Student: The target is a serine/threonine-protein kinase from Mycobacteriales: MGERGSLAAGQVIGGYTVIRTLGAGGMGTVYLVAHPRLPRHQALKVLSSALGGDPSFRERFRREADLAARLDHPNIVSVQDAGVDGDVMWIAMQYVDGTDTAAMLRDADGPLPAGTVVEIIAQVAAALDYAHAKGTLHRDVKPANILVVAPASDVRGPVGALPVPRALIGDFGVARLLSETTDLTGTGNMIGTLAYAAPEMFSGAPLTPAVDVYALAARCTNYSVAHRCSQRLISSR

The starting nanobody, numbered sequentially along its chain, is: DVQLVESGGGLVQPGGSLRLSCAASESSIEIYSIAWYRQGPGEQRELVAVINSYGNTAYADSVKGRFTISRDNAKNMVYLLMSNLRPEDTAVYYCNRPYRKPWGQGTQVTVSS

Predicted starting complex, target first:
Amino acid sequence: MGERGSLAAGQVIGGYTVIRTLGAGGMGTVYLVAHPRLPRHQALKVLSSALGGDPSFRERFRREADLAARLDHPNIVSVQDAGVDGDVMWIAMQYVDGTDTAAMLRDADGPLPAGTVVEIIAQVAAALDYAHAKGTLHRDVKPANILVVAPASDVRGPVGALPVPRALIGDFGVARLLSETTDLTGTGNMIGTLAYAAPEMFSGAPLTPAVDVYALAARCTNYSVAHRCSQRLISSR
Amino acid sequence: DVQLVESGGGLVQPGGSLRLSCAASESSIEIYSIAWYRQGPGEQRELVAVINSYGNTAYADSVKGRFTISRDNAKNMVYLLMSNLRPEDTAVYYCNRPYRKPWGQGTQVTVSS
């Protein structure tokens, strides 16, 4: 079959039935899927088939999926299963009903309230602290990997105050898997978002939790810039 | 991308009822939370009710016990049944996915004698 085709609705991978695409990225595509036996939805990340034929890559994939699956934190997107179906490697994870902070920033009507930004950052920081204490680095902290859950709790305050946001960070271990794939390609091709990478990622020095903290600090600045841009658009009306 | 269109607004007397409809097209809403918001004259848009993809609901304190949000995924619709309406409920009502653009035109609800 064509290597560029997305999986079609109704197609089965790893026992999961594809409903539709949720997003596409450098290493693969994320689908909304139905669980084979339970009436629930999950997100399924399907990695590029070009990599699935390499036994060394499959072993690293299994290792990274296993490490991510051990993370059990309310602010980390849960990895629930992983496997290989033919040459297709897949990761099943919690579906989060909400939006990512990249989309949230683009769609803001005006400045994001400072309290909202602080709360999102605090929750992601707690998730990173937890993961770092277990020896796991994220390596790709960016707005697209930070999800905000749709409101489901009481609206507080006398006039339409938004609920306290719930945030989760996803895609733990993906950047490490990408880095080792660069070695396999022999080109030194860097995949991922370099705009927020900590300086030591370019030097070959051992990576530490500081790379995630640096990237999270850049998100604070990024949200502040979007805040200002949104405020200007509103005032020009 | 899902598109949402509001309808069902109108003029109603205090104590009356209306049912607002949020019709979705382009994509299914089955995986999305959908919320109703309202905006009175000179006021900020405020969250009124939300229903998540599993049918769980939450309401603003000002409407609890009077408004009911529901969904029909087969028809790709979300509804807001408004009962015991008060003049304070007068507003333009919008449905949307939380945290997303664009906003629709909304539907005007006017409660007056």

Tutor: All structures and outcomes here are computed predictions, not measurements.

Student: What happens with tyrosine in place of Arg100 and arginine in place of Lys101, in the binder's CDR3?

Tutor: Arg100 forms a salt bridge with target Asp107, while Lys101 forms one with target Asp109 and a backbone hydrogen bond to Asp107. The modelled interface deteriorates, leaving no reliable pose. Losing the charge at 100 may matter, but the mutations cannot be separated.

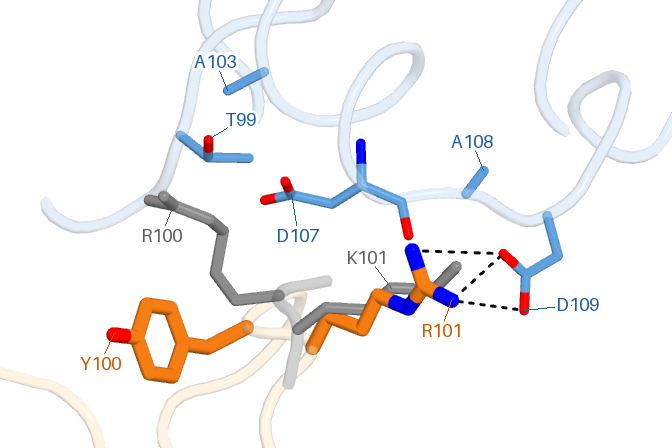
Tyrosine for Arg100 and arginine for Lys101 near target Asp107 and Asp109, with old side chains gray, new ones orange and target residues blue. Dashes in these pictures mark polar contacts in a single prediction; the text goes by what most predictions agree on, which may be fewer bonds.

Student: And alanine in place of Tyr99?

Tutor: This CDR3 ring lies against the target's Thr99, Met104, Val148 and Pro151. The variant is a poorer predicted binder, with an uncertain pose. A methyl group probably cannot cover that largely hydrophobic patch.

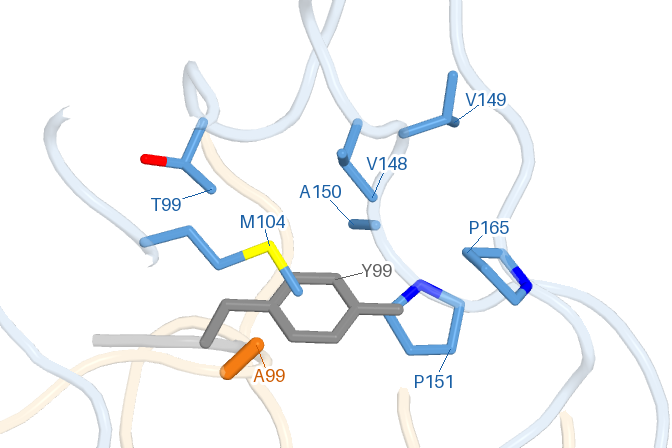
Alanine for Tyr99, overlaid on the parent's pose, by target Met104, Val148 and Pro151.

Student: What about tryptophan in place of Tyr99, with aspartate in place of Ser53?

Tutor: Tyr99 covers that same patch, and Ser53 in CDR2 has a backbone hydrogen bond to target Asp97. The pair is predicted to destabilize the complex, and no dependable pose emerges. Tryptophan may be too bulky, or the two aspartates may repel.

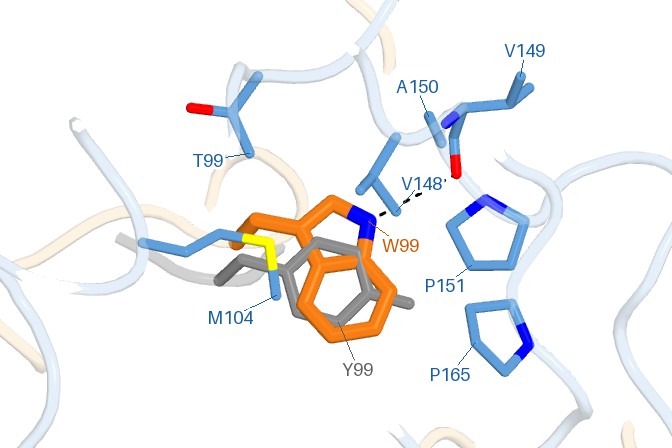
Tryptophan for Tyr99 by target Thr99, Met104, Val148 and Pro151.

Student: Suppose we put only histidine in place of Ser53.

Tutor: That replaces the serine bonded to target Asp97, and is predicted to be neutral. Histidine rests against the target's Tyr95 and Asp97 and hydrogen-bonds to the latter, so there seems to be room for it, but no net gain. The starting design remains the parent.

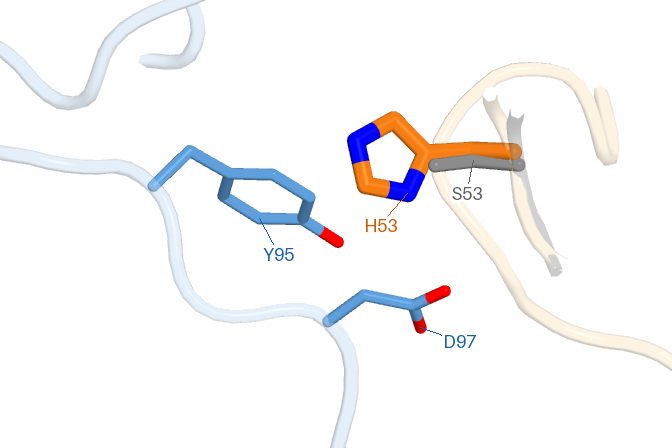
Histidine for Ser53 beside target Tyr95 and Asp97.

Student: How does glycine in place of Lys101 fare?

Tutor: The lysine touches target Asp107 and Asp109, with its salt bridge to the latter. The modelled interface improves, and this variant becomes the parent. Glycine only grazes Asp107, and binder Ile31 stops leaning on target Tyr95, so the contacts don't explain the gain. Perhaps glycine lets CDR3 settle more comfortably.

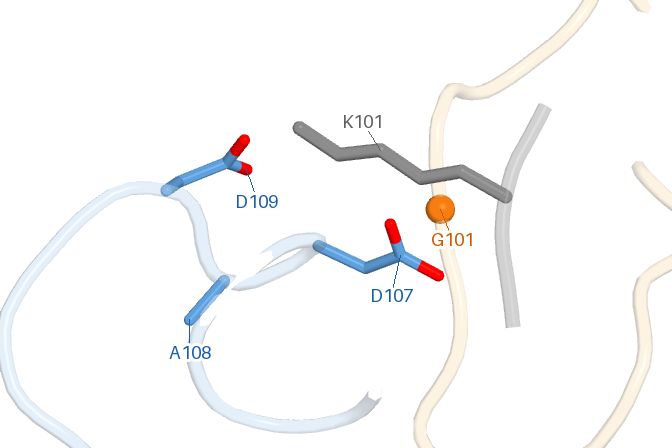
Glycine for Lys101 near target Asp107, Ala108 and Asp109.

Student: What of histidine in place of Tyr59 and alanine in place of Pro98?

Tutor: Tyr59 in CDR2 just brushes target Val155, while Pro98 in CDR3 sits against target Ala150 and Pro151. This variant is expected to be a much weaker binder and cannot be placed reliably. Proline may both provide a nonpolar surface and shape the loop, though either mutation could be responsible.

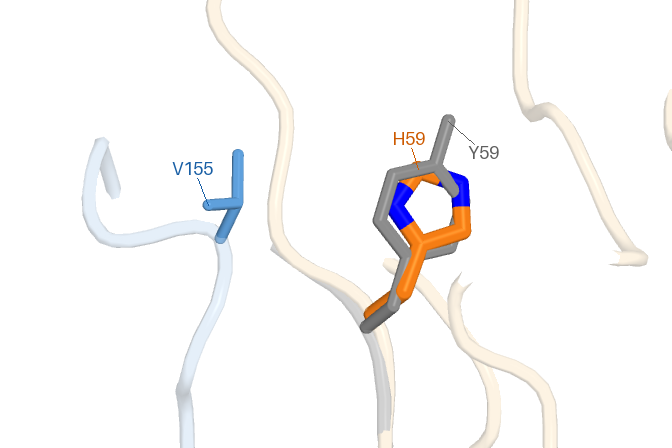
Histidine for Tyr59, overlaid on the parent's pose, near target Val155.

Student: And leucine in place of Ile31, asparagine in place of Ser33 and tryptophan in place of Tyr59?

Tutor: In CDR1, Ile31 contacts target Arg20 and Leu32 and bonds through its backbone to target Tyr95, while Ser33 hydrogen-bonds to target Asp97. Tyr59 skims target Val155. The combination is predicted to be strongly deleterious, with no settled pose. Asparagine's extra length might spoil the bonding to Asp97, among other possibilities.

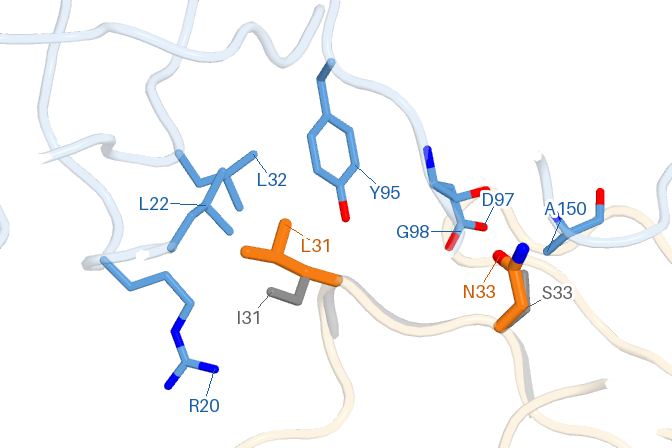
Leucine for Ile31 and asparagine for Ser33, overlaid on the parent's pose, near target Arg20, Leu32, Tyr95 and Asp97.

Student: What about tyrosine in place of Ser28 and glycine in place of Pro98?

Tutor: Ser28 in CDR1 has no consistent partner, whereas Pro98 meets target Ala150 and Pro151. The modelled interface deteriorates sharply and the pose becomes uncertain. Proline's loss is again a suspect, since glycine offers neither its packing nor its rigidity, but it is not isolated.

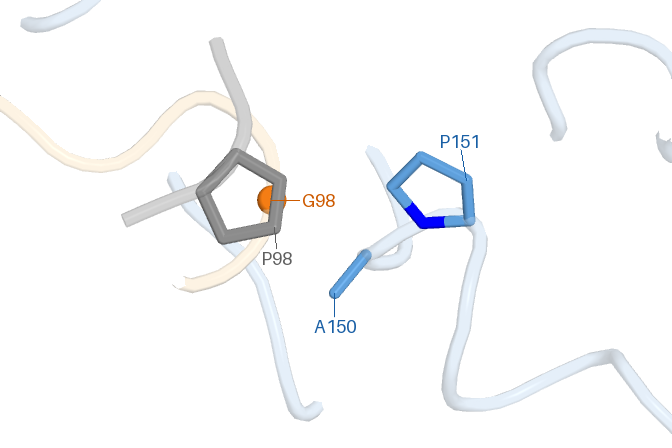
Glycine for Pro98 by target Ala150 and Pro151.

Student: Take phenylalanine in place of Ile29, threonine in place of Ser33 and glutamate in place of Ser53.

Tutor: Ile29 in CDR1 makes no lasting target contact. Ser33 hydrogen-bonds to target Asp97, which Ser53 now only brushes. The result is a far poorer predicted binder without a trustworthy pose. Threonine may crowd Asp97, or glutamate may repel it.

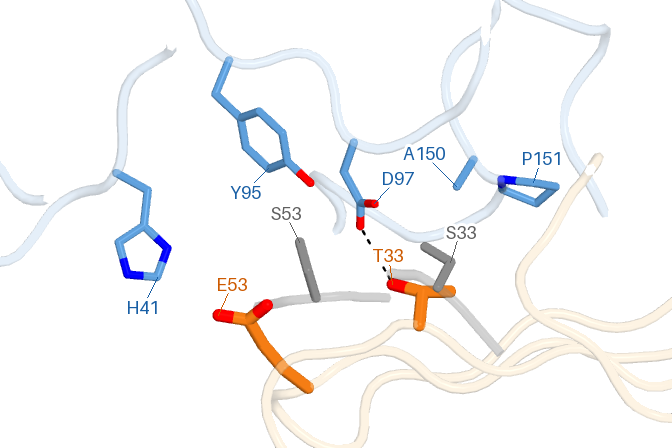
Threonine for Ser33 and glutamate for Ser53 near target His41, Tyr95 and Asp97.

Student: How about aspartate in place of Tyr54, serine in place of Thr57 and glycine in place of Arg97?

Tutor: In CDR2, Tyr54 lightly touches target His41, and Thr57 grazes target Ser153 and Asp154. Binder Arg97 in CDR3 has no regular target partner. These mutations are predicted to destabilize the complex greatly, and no clear pose remains. Such slight contacts don't explain it, though glycine might loosen CDR3.

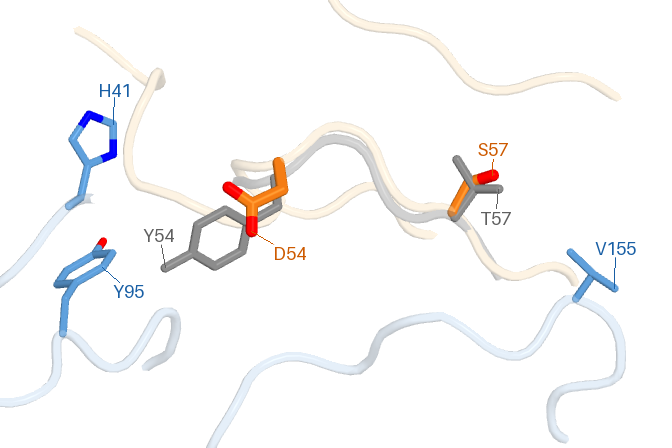
Aspartate for Tyr54 and serine for Thr57, overlaid on the parent's pose, near target His41, Tyr95 and Val155.

Student: And aspartate in place of Ser28, with leucine in place of Tyr99?

Tutor: Ser28 has no stable contact, and Tyr99 occupies the patch around target Met104 and Val148. Much weaker binding is expected, with the pose unresolved. Leucine is hydrophobic but may lack the ring's shape, although the aspartate could also contribute.

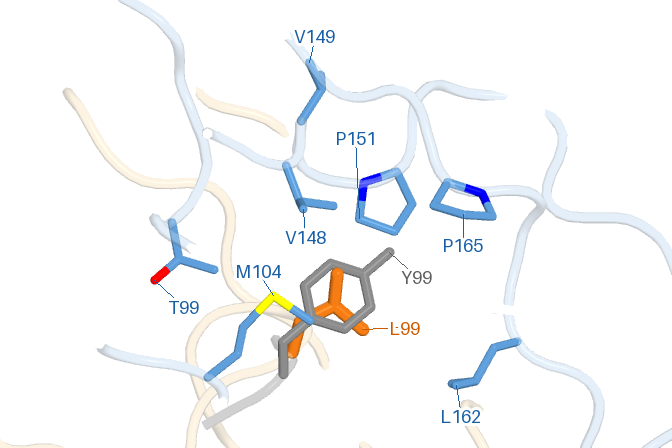
Leucine for Tyr99 by target Thr99, Met104, Val148 and Pro151.

Student: What follows from arginine in place of Glu30, aspartate in place of Asn52 and arginine in place of Gly101?

Tutor: Glu30 in CDR1 has no persistent target contact, Asn52 in CDR2 skims target Asp97 and Ala152, and Gly101 grazes target Asp107. The set is predicted to be highly deleterious, yielding no credible pose. It brings another acid near Asp97 and restores bulk at 101, and either might hurt.

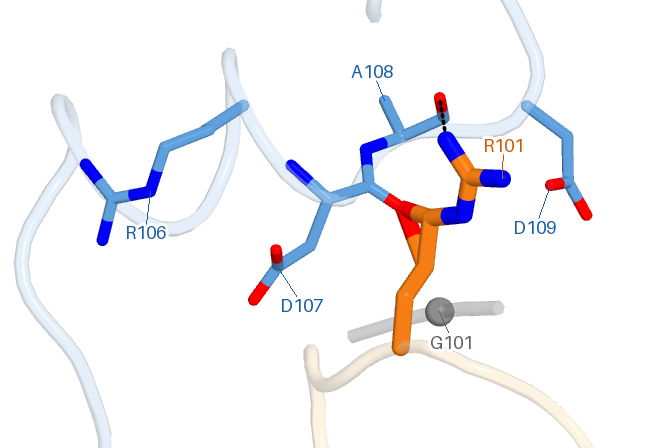
Arginine for Gly101 near target Arg106, Asp107 and Asp109.

Student: What about threonine in place of Ile31, lysine in place of Asn56 and arginine in place of Tyr59?

Tutor: Ile31 contacts the target's Arg20, Leu32 and Tyr95. In CDR2, Asn56 has no consistent partner and Tyr59 brushes target Val155. The modelled interface improves greatly, making this the parent. The pose shifts: Thr31 keeps Leu32 and hydrogen-bonds to Arg20 through both backbone and side chain, while Lys56 and Arg59 only graze target Ala152 and Asp154, respectively. Binder Ala58 gains contact with Ala152, Ser33 loses its backbone bond to target Asp97, and binder Arg97 approaches the like-charged Arg20. Threonine plausibly suits a spot that is part polar and part greasy, but no mutation can claim the credit alone.

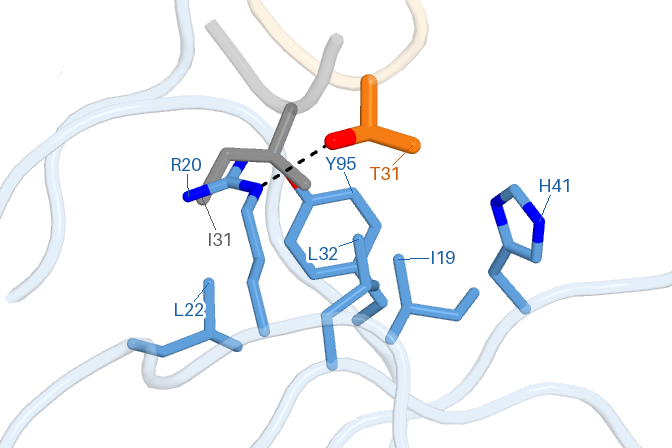
Threonine for Ile31 near target Arg20, Leu32 and Tyr95.

Student: And aspartate in place of Tyr54, with tyrosine back in place of Arg59?

Tutor: Tyr54 makes only glancing contact with target His41, as Arg59 does with target Asp154. This is a better predicted binder and becomes the parent. Asp54 finds no regular partner, but Tyr59 lies against target Val159 and pairs backbone to backbone with target Gly160 and Leu162. Binder Thr57 also bonds to Gly160's backbone, and Ala58 meets Leu162. This strand-like pairing probably explains the gain, although Asp54 may help indirectly.

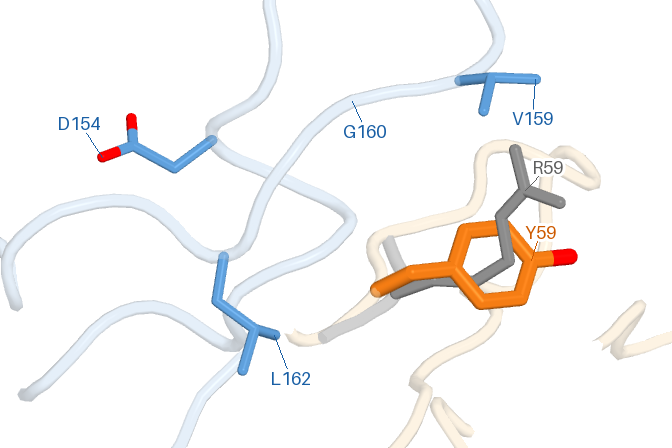
Tyrosine for Arg59 by target Val159, Gly160 and Leu162.

Student: What of proline in place of Ser33, histidine in place of Arg97 and lysine in place of Arg100?

Tutor: Ser33 hydrogen-bonds to target Asp97, and binder Arg97 sits near target Arg20. Arg100 lies along the target's Thr99 and Ala103, near Arg106, and forms a salt bridge with Asp107. The variant is expected to be a far weaker binder, with no reliable pose, so the parent stays. Proline cannot donate serine's hydrogen bond, and lysine may not reproduce arginine's fit, but the causes are entangled.

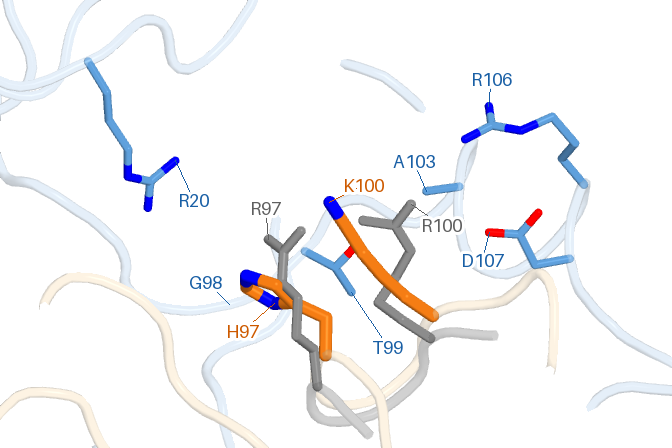
Histidine for Arg97 and lysine for Arg100 near target Arg20, Arg106 and Asp107.

Student: Which design is best overall, and what does this target want?

Tutor: The best has Thr31, Asp54, Lys56 and Gly101, and is a far better predicted binder than the start, with a confidently modelled interface: DVQLVESGGGLVQPGGSLRLSCAASESSIETYSIAWYRQGPGEQRELVAVINSDGKTAYADSVKGRFTISRDNAKNMVYLLMSNLRPEDTAVYYCNRPYRGPWGQGTQVTVSS

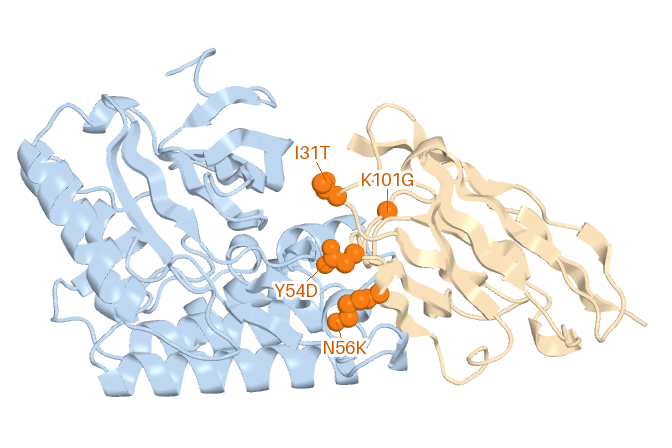
The final complex, with the target pale blue, the binder pale orange and side chains that differ from the start as orange spheres.

In CDR3, the predictions favor tyrosine at 99 on the target's Met104 and Val148 patch, proline at 98 against target Ala150 and Pro151, arginine at 100 for target Asp107, and glycine at 101. In CDR1, they favor small hydroxyl side chains: Thr31 for target Arg20 and Ser33 for target Asp97. In CDR2, they favor backbone pairing by Thr57 and Tyr59 along the target's stretch from Pro158 to Leu162, with Lys56 against target Val155 and Pro158.

They argue against shrinking Tyr99 and, more tentatively because those mutations came in groups, against enlarging it, replacing Ser33, Pro98 or Arg100, or putting acids at 52 or 53 near the target's Asp97.